Target, a hydrogenase maturation protease from a Xanthomonadales bacterium: MRILIGIGNSGRNDDGLGWVFLDRIKQEAGFSADIEYRYQLQVEDAELISRAKHVIFVDSYHGVLPGGFKFEPCKVAPDSVFTSHVLPPGAILHLCRELYGKKPGADLMLIQGSSWELHSGLSLEAEIRLGRALEFFRKKLPF

Starting design, a 75-residue minibinder: SAELYRRLARLVEKLSTNADAIEILPDWLVRVLRREGRDDDAEELERIGREAGATGDVRIVARELARFAYRLAAQ

Backbone model:
């Protein structure tokens, strides 16, 4: 079973990219995966993904990405990643291994945002990059 | 389950100098205990966290959390 976890906030402009990606991909014919929306990851997500064969984290990216998005294996974070209160996807994988003894397959989809204001809706640039990421995803990971 | 609590205790010992981890993990364990209907254990863990945290020493907090998790595993 595959789980898609979208991280962000659809009420904060391009910070909604992870959520909007999920909204669009679940509309696809033949879609077959569990969908989870998160403002930020929590330790409980380690338990959730421990029951999956594969997890894909989808998030916005504040920096520059060639082509506007990146899809790659999600690396397990080292213990030092806990130097902040934010749990990145790699930290959740670390906790999954340590607390539940499970090693689901994991990938990270990052989509470059352009603006980060307090309103709903993606910027034009983010919509274009989202479209590219969706097309890539359909071709590489058919449901 | 007892295996979860043993794994947690070992993880807390490994992360004994990581203040952020020592803050995040007990908060999560309180939620687990309450979900399982173990409110007395959750209240005790909250008390231990406050008392150990008042020392300002993350290693003391980690030690007390690991001891608590081992106790849960033994039940």
């Amino acid at each position: 079973m595959r789980i898609l976890i979208g991280i962000g906030n659809s009420g904060r402009n391009d910070d909604g990219l992870g959520w909007v990606f999920l909204d669009r991909i679940k509309q696809e014919a033949g879609f077959s995966a569990d969908i989870e929306y998160r403002y930020q990851l929590q330790v409980e997500d380690a338990e959730l993904i421990s029951r999956a064969k594969h997890v894909i984290f989808v998030d916005s990216y504040h920096g520059v990405l060639p082509g506007g998005f990146k899809f790659e294996p999600c690396k397990v974070a080292p213990d030092s990643v806990f130097t902040s209160h934010v749990l990145p996807p790699g930290a959740i994988l670390h906790l999954c291994r340590e607390l539940y003894g499970k090693k689901p397959g994991a990938d990270l989809m990052l989509i470059q945002g352009s603006s980060w204001e307090l309103h709903s809706g993606l910027s034009l640039e983010a919509e274009i990059r989202l479209g590219r990421a969706l097309e890539f995803f359909r071709k590489k990971l058919p449901f | 389950s007892a295996e979860l609590y043993r794994r947690l205790a070992r993880l807390v010992e490994k992360l004994s100098t990581n203040a952020d981890a020592i803050e995040i993990l007990p908060d999560w364990l309180v939620r687990v205990l309450r979900r399982e209907g173990r409110d007395d254990d959750a209240e005790e863990l909250e008390r231990i966290g406050r008392e150990a945290g008042a020392t300002g020493d993350v290693r003391i907090v980690a030690r007390e959390l690991a001891r608590f998790a081992y106790r849960l595993a033994a039940q």

The site combines a hydrophobic patch (target V43, L95, L99 and Y100), several acidic residues (E44, E47, D79 and E98) and a loop running from F82 through H85. Helix 1 of the binder lays L4, L8 and L11 against target L99, while R7 hydrogen-bonds to the backbone of target E98 and K14 pairs with target D79 and E98. Binder L15, N18, D20 and A21, around the turn into helix 2, gather at target F82. Further along helix 2, W28 covers target V43, E44 and L99, and R31 and R35 form salt bridges with target E44 and E47, respectively.

All structures and effects described here come from structure prediction, and no binding was measured. Each trial mutates the binder and is compared with the parent sequence, the best design up to that point. Mutations are carried forward only where stated.

## Trial 1: K14M and A21P

The double mutant K14M/A21P is a poorer predicted binder than the parent sequence. Uncharged methionine gives up the salt bridges from helix 1 to target D79 and E98 and finds no lasting partner. Near the start of helix 2, proline only grazes target F82, against which alanine rested. Either change could account for the loss.

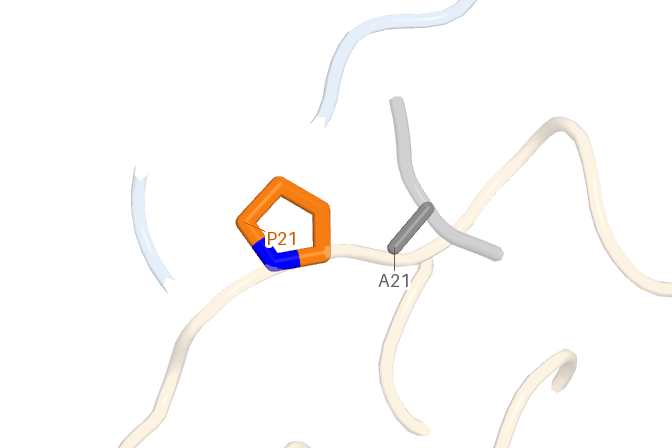
A21P with the old binder laid onto the new pose, in the close-up colors of gray for the old side chain, orange for the new and blue for target residues, none of which is near enough to appear here. Here and below, any dashes link polar atoms that lie close in one sampled model; the text follows the consensus of the predictions, so the two can differ.

## Trial 2: N18W

N18W gives a predicted loss. The tryptophan, in the loop between helices 1 and 2, still touches target F82 but lacks the hydrogen bond that asparagine made to the backbone of target D79. Binder L15 also leaves D79, while L25 picks up target V43. A small polar residue appears to suit this turn better than a bulky ring.

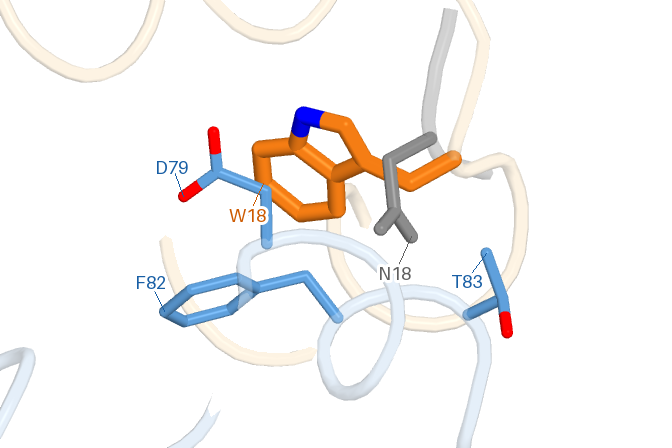
N18W with target D79, F82 and T83.

## Trial 3: A21I

With A21I, predicted binding is essentially unchanged. Isoleucine sits against target F82, as alanine does. This part of helix 2 seems to have room for a larger hydrophobic side chain without profiting from it, so the parent sequence keeps alanine.

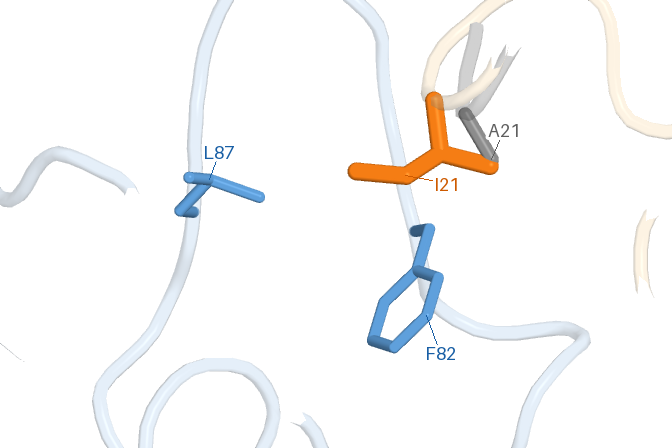
A21I with target F82 and L87.

## Trial 4: R7H and L15R

Together, R7H and L15R are computed to be strongly unfavorable. The variant cannot be placed reliably on the target, so its contacts are unknown. In the parent sequence, R7 lies along target E98 and L99 and bonds to the E98 backbone, while L15 rests on target D79 and F82. A shorter side chain at 7 and a charge at 15 may disturb both ends of helix 1.

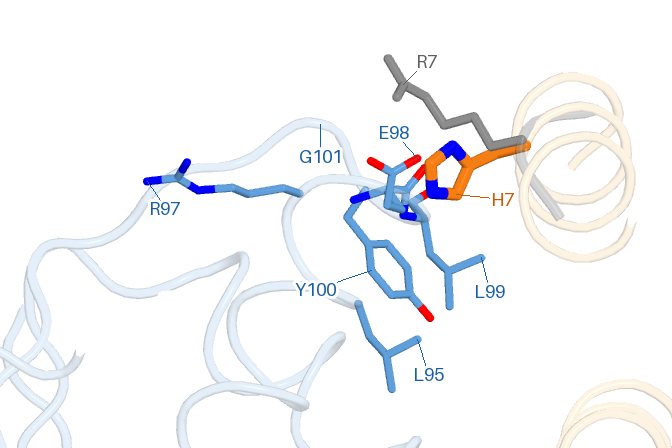
R7H with target L95 and R97 through G101, the variant laid onto the earlier design's pose.

## Trial 5: L4H and K14Y

A large predicted loss follows L4H with K14Y, and the model settles on no trustworthy arrangement of the complex. Histidine puts a polar ring where leucine met target L99 and Y100. Tyrosine removes the positive charge facing target D79 and E98. Both are plausible causes, and the trial does not separate them.

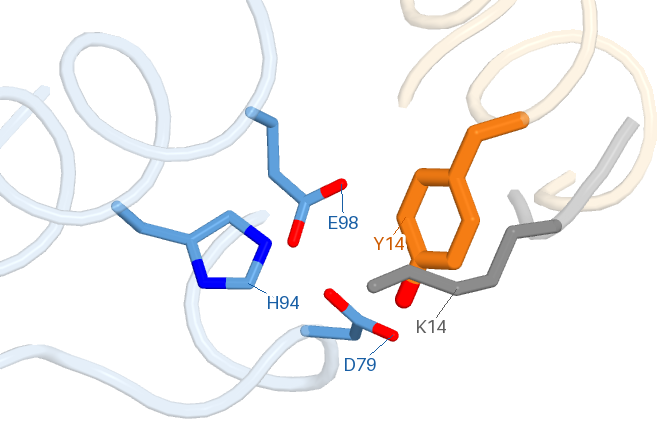
K14Y with target D79, H94 and E98, the variant laid onto the earlier design's pose.

## Trial 6: K14H and E23A

K14H with E23A is computed to be unfavorable. Histidine hydrogen-bonds to target D79, but it is short and mostly neutral, and the lysine's salt bridges to D79 and E98 disappear. In helix 2, alanine loses the glancing contact of E23 with target H85. The missing charge at 14 is the likelier cause, though it is not isolated.

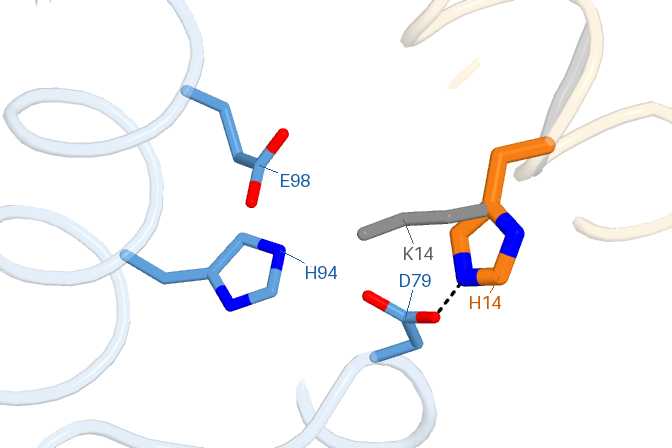
K14H with target D79, H94 and E98.

## Trial 7: R7F and L15I

The R7F/L15I variant is a much poorer predicted binder, and its position on the target is uncertain. The phenylalanine side chain cannot reproduce the arginine's hydrogen bond to the backbone of target E98. Isoleucine keeps position 15 hydrophobic, but its branching near the backbone may fit differently against target D79 and F82.

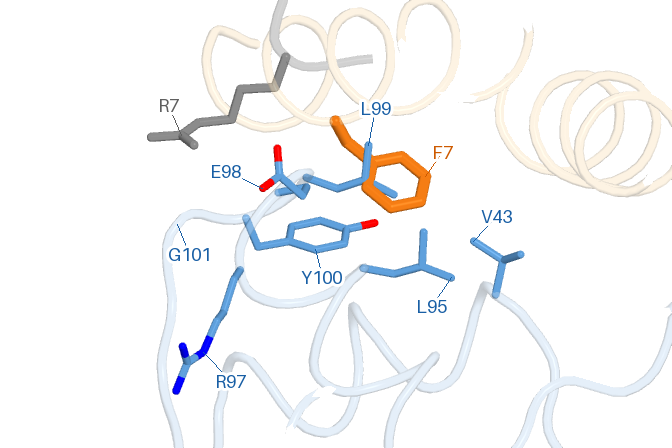
R7F with target V43, L95 and R97 through G101, the variant laid onto the earlier design's pose.

## Trial 8: L15R and W28L

Combining L15R with W28L produces a large predicted loss. R15 forms salt bridges with target D79 and E98 but gives up the leucine's contact with F82. L28 touches target L95 in place of the broad V43, E44 and L99 surface that tryptophan covered.

The binder also settles in a different position. Its R7 now reaches target Y100 and the L99 backbone, and I24 meets target F82, but L4 leaves target L99 and Y100, and R31 parts from target E44. The new ion pairs apparently do not make up for the disrupted packing.

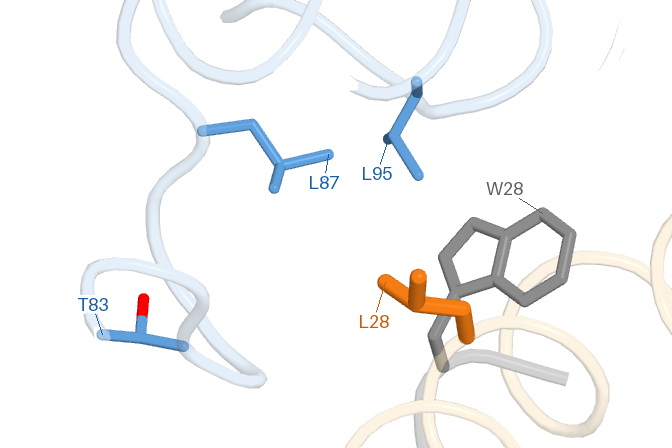
W28L with target T83, L87 and L95, the old binder laid onto the new pose.

## Trial 9: K14R and W28F

K14R with W28F is computed to be neutral, and neither is carried forward. Arginine preserves the salt bridges to target D79 and E98 and adds a hydrogen bond to target H94. Phenylalanine still covers target V43 and E44 but no longer reaches L99. Both changes may be tolerated, or their effects may cancel.

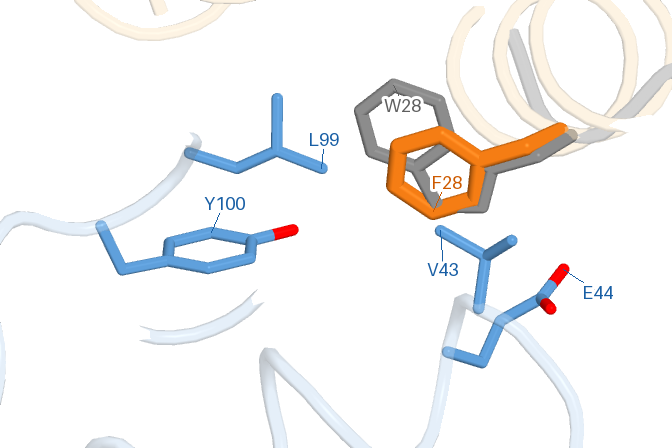
W28F with target V43, E44, L99 and Y100.

## Trial 10: K14E and N18Y

The pair K14E and N18Y is computed to be highly unfavorable, leaving no dependable model of the complex. Glutamate brings a negative charge to the position facing target D79 and E98, where repulsion is expected. Tyrosine puts a large ring in the turn, as tryptophan did in trial 2, and may add to the damage.

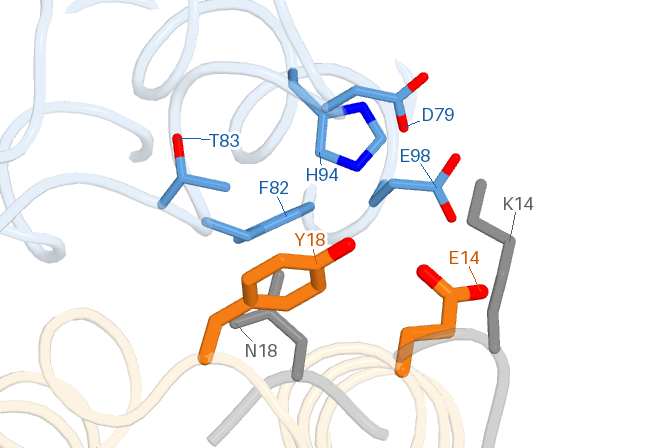
N18Y and K14E with target D79, F82, T83, H94 and E98.

## Trial 11: L4Y and E23D

L4Y with E23D makes a far poorer predicted binder, one that the model cannot dock with any assurance. Tyrosine is larger and more polar than the leucine that fitted against target L99 and Y100. Aspartate shortens a side chain that only brushed target H85. Position 4 is therefore the stronger suspect, although it is not changed alone.

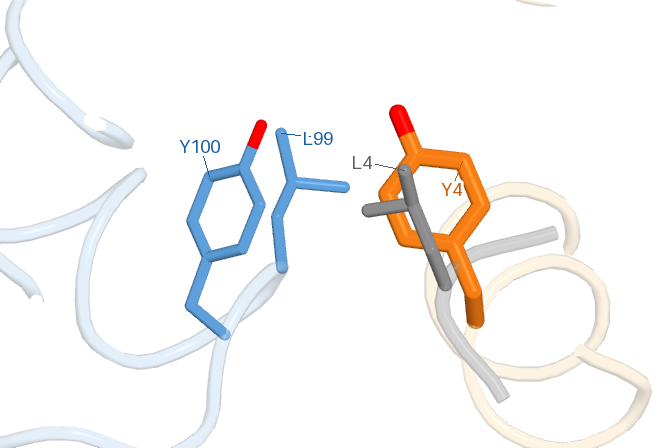
L4Y with target L99 and Y100.

## Trial 12: K14R and D41E

K14R with D41E brings no appreciable predicted gain or loss, and the parent sequence stands. R14 again pairs with target D79 and E98 and hydrogen-bonds to H94. Binder position 41, in helix 3, has no persistent contact with the target as either acid. The extra bond to H94 seems to be worth little.

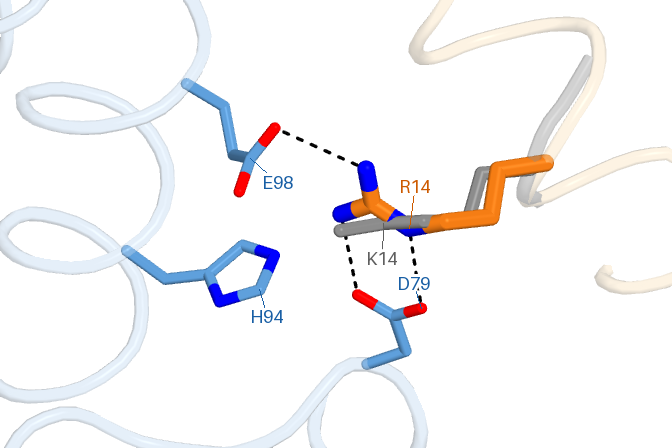
K14R with target D79, H94 and E98.

## Trial 13: D20L

D20L leaves predicted binding about where it was and is not retained. At the start of helix 2, aspartate lay against target F82, T83 and S84 and hydrogen-bonded to the S84 backbone. Leucine loses that bond but extends the contact to target H85, which may be a roughly even exchange.

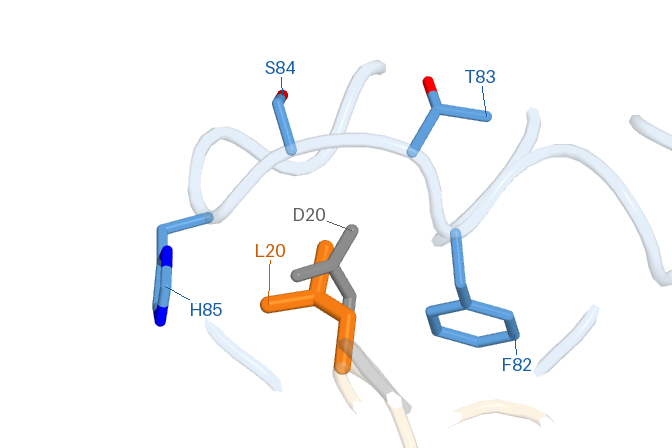
D20L with target F82, T83, S84 and H85.

## Trial 14: D20N and V32R

D20N with V32R gives a predicted gain. N20 hydrogen-bonds to the backbone of target F82 and T83, in place of S84, and stays against F82 and S84. Its amide can donate hydrogen bonds as well as accept them, which may suit this loop. Further along helix 2, where valine made no regular contact, R32 reaches target E47 and takes over the salt bridge from binder R35.

The credit cannot be divided between the mutations. Both enter the parent sequence.

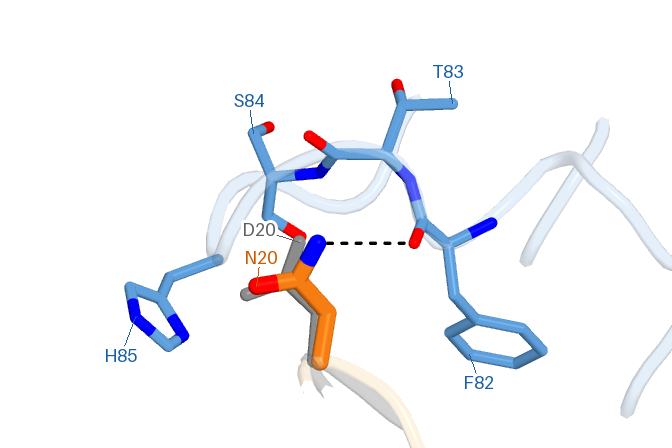
D20N with target F82, T83, S84 and H85.

## Trial 15: K14R

K14R, made alone in the updated parent sequence, yields a better predicted binder and is carried forward. Arginine holds the same salt bridges as lysine, with target D79 and E98, and binder N20 now also rests against target T83. The broad guanidinium group may span the acids more comfortably. The contacts do not clearly explain why the mutation helps here when the variants in trials 9 and 12 were neutral, but the accompanying residues differ.

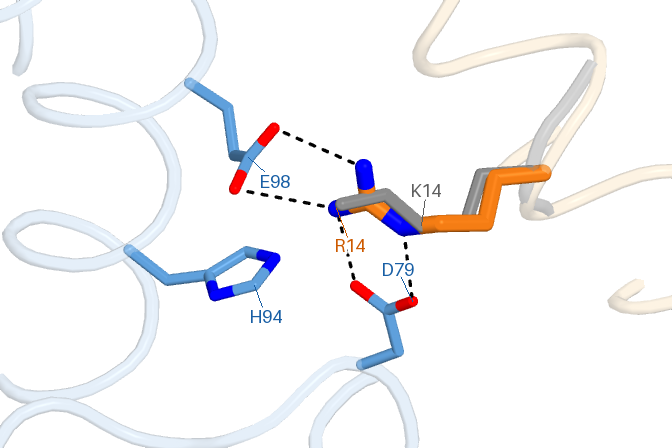
K14R with target D79, H94 and E98.

## Trial 16: R7W and R31V

R7W with R31V causes a large predicted loss, and no convincing binding mode emerges. Tryptophan puts a rigid ring system where a flexible arginine reached the backbone of target E98. Valine in helix 2 cannot form the salt bridge with target E44. Each mutation also removes a positive charge facing an acidic surface.

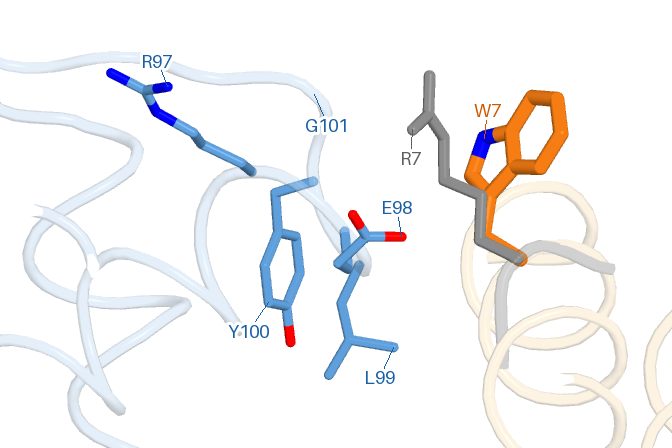
R7W with target R97 through G101, the variant laid onto the earlier design's pose.

## Trial 17: R7E and L25V

R7E with L25V is computed to be strongly unfavorable, and the binder's placement is again unresolved. Glutamate sets a negative charge beside target E98, and its carboxylate cannot donate a hydrogen bond to the backbone there. L25, in helix 2, was only in marginal contact with target L95, so R7E is the likelier cause, although valine could also affect the binder's own fold.

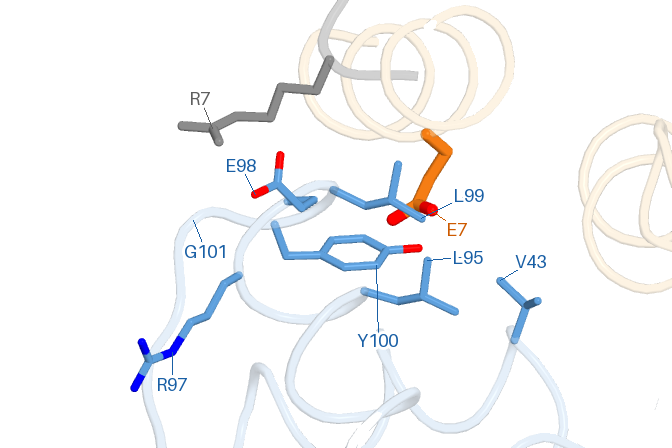
R7E with target V43, L95 and R97 through G101, the variant laid onto the earlier design's pose.

## Trial 18: R7H and R14K

The R7H/R14K variant is a much poorer predicted binder. H7 touches target L99 and hydrogen-bonds to its backbone, but loses the arginine's hold on E98. K14 pairs with target E98 and no longer with D79, and binder N20 slips off the side of target T83. R14K undoes the gain of trial 15, and the size of the loss suggests that R7H contributes as well.

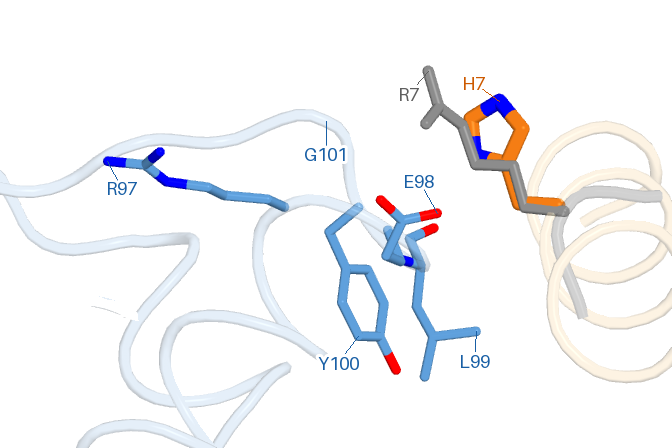
R7H with target R97 through G101.

## The best design

The best design is the parent sequence from trial 15, carrying K14R, D20N and V32R: SAELYRRLARLVERLSTNANAIEILPDWLVRRLRREGRDDDAEELERIGREAGATGDVRIVARELARFAYRLAAQ

It is a far better predicted binder than the starting design, and its interface is modelled with confidence. Some unmutated residues also have new contacts. Binder N18 now hydrogen-bonds to the backbone of target F82, E23 hydrogen-bonds to target H85, and I24 lies against target H85 and L87.

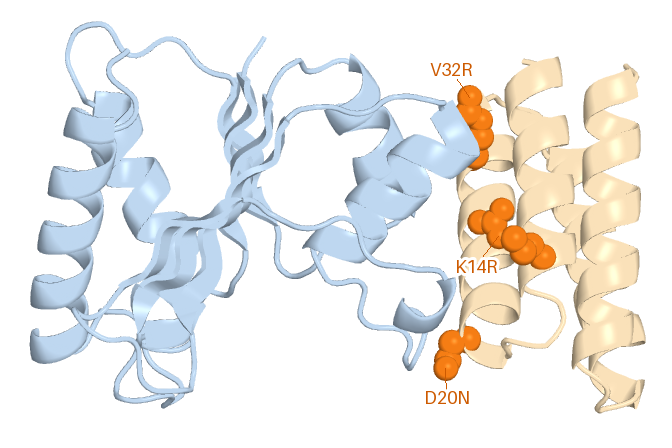
The whole final complex, with the target pale blue, the binder pale orange and the side chains that differ from the start as orange spheres.

## What this target wants from a binder

The predictions favor long, positively charged side chains facing the target's acids: arginine at binder position 14 for D79 and E98, at 31 for E44 and at 32 for E47. They also favor arginine at 7, lying along target E98 and L99 and bonding to the backbone. Every variant lacking R7 shows a large predicted loss, although each carries a second mutation.

The hydrophobic contacts are carried by leucines at 4, 8 and 11 around target L99, leucine at 15 beside target F82, and an aromatic ring at 28 over target V43. At the target's F82 to H85 loop, the predictions favor small hydrogen-bonding residues, with asparagine at 18 and 20. Leucine at 20 and isoleucine at 21 are tolerated without benefit.

The predictions argue against a bulky ring at 18 and, on the weaker evidence of paired mutations, against neutral or acidic residues at 7 and 14, polar rings at 4, arginine at 15, proline at 21 and leucine at 28.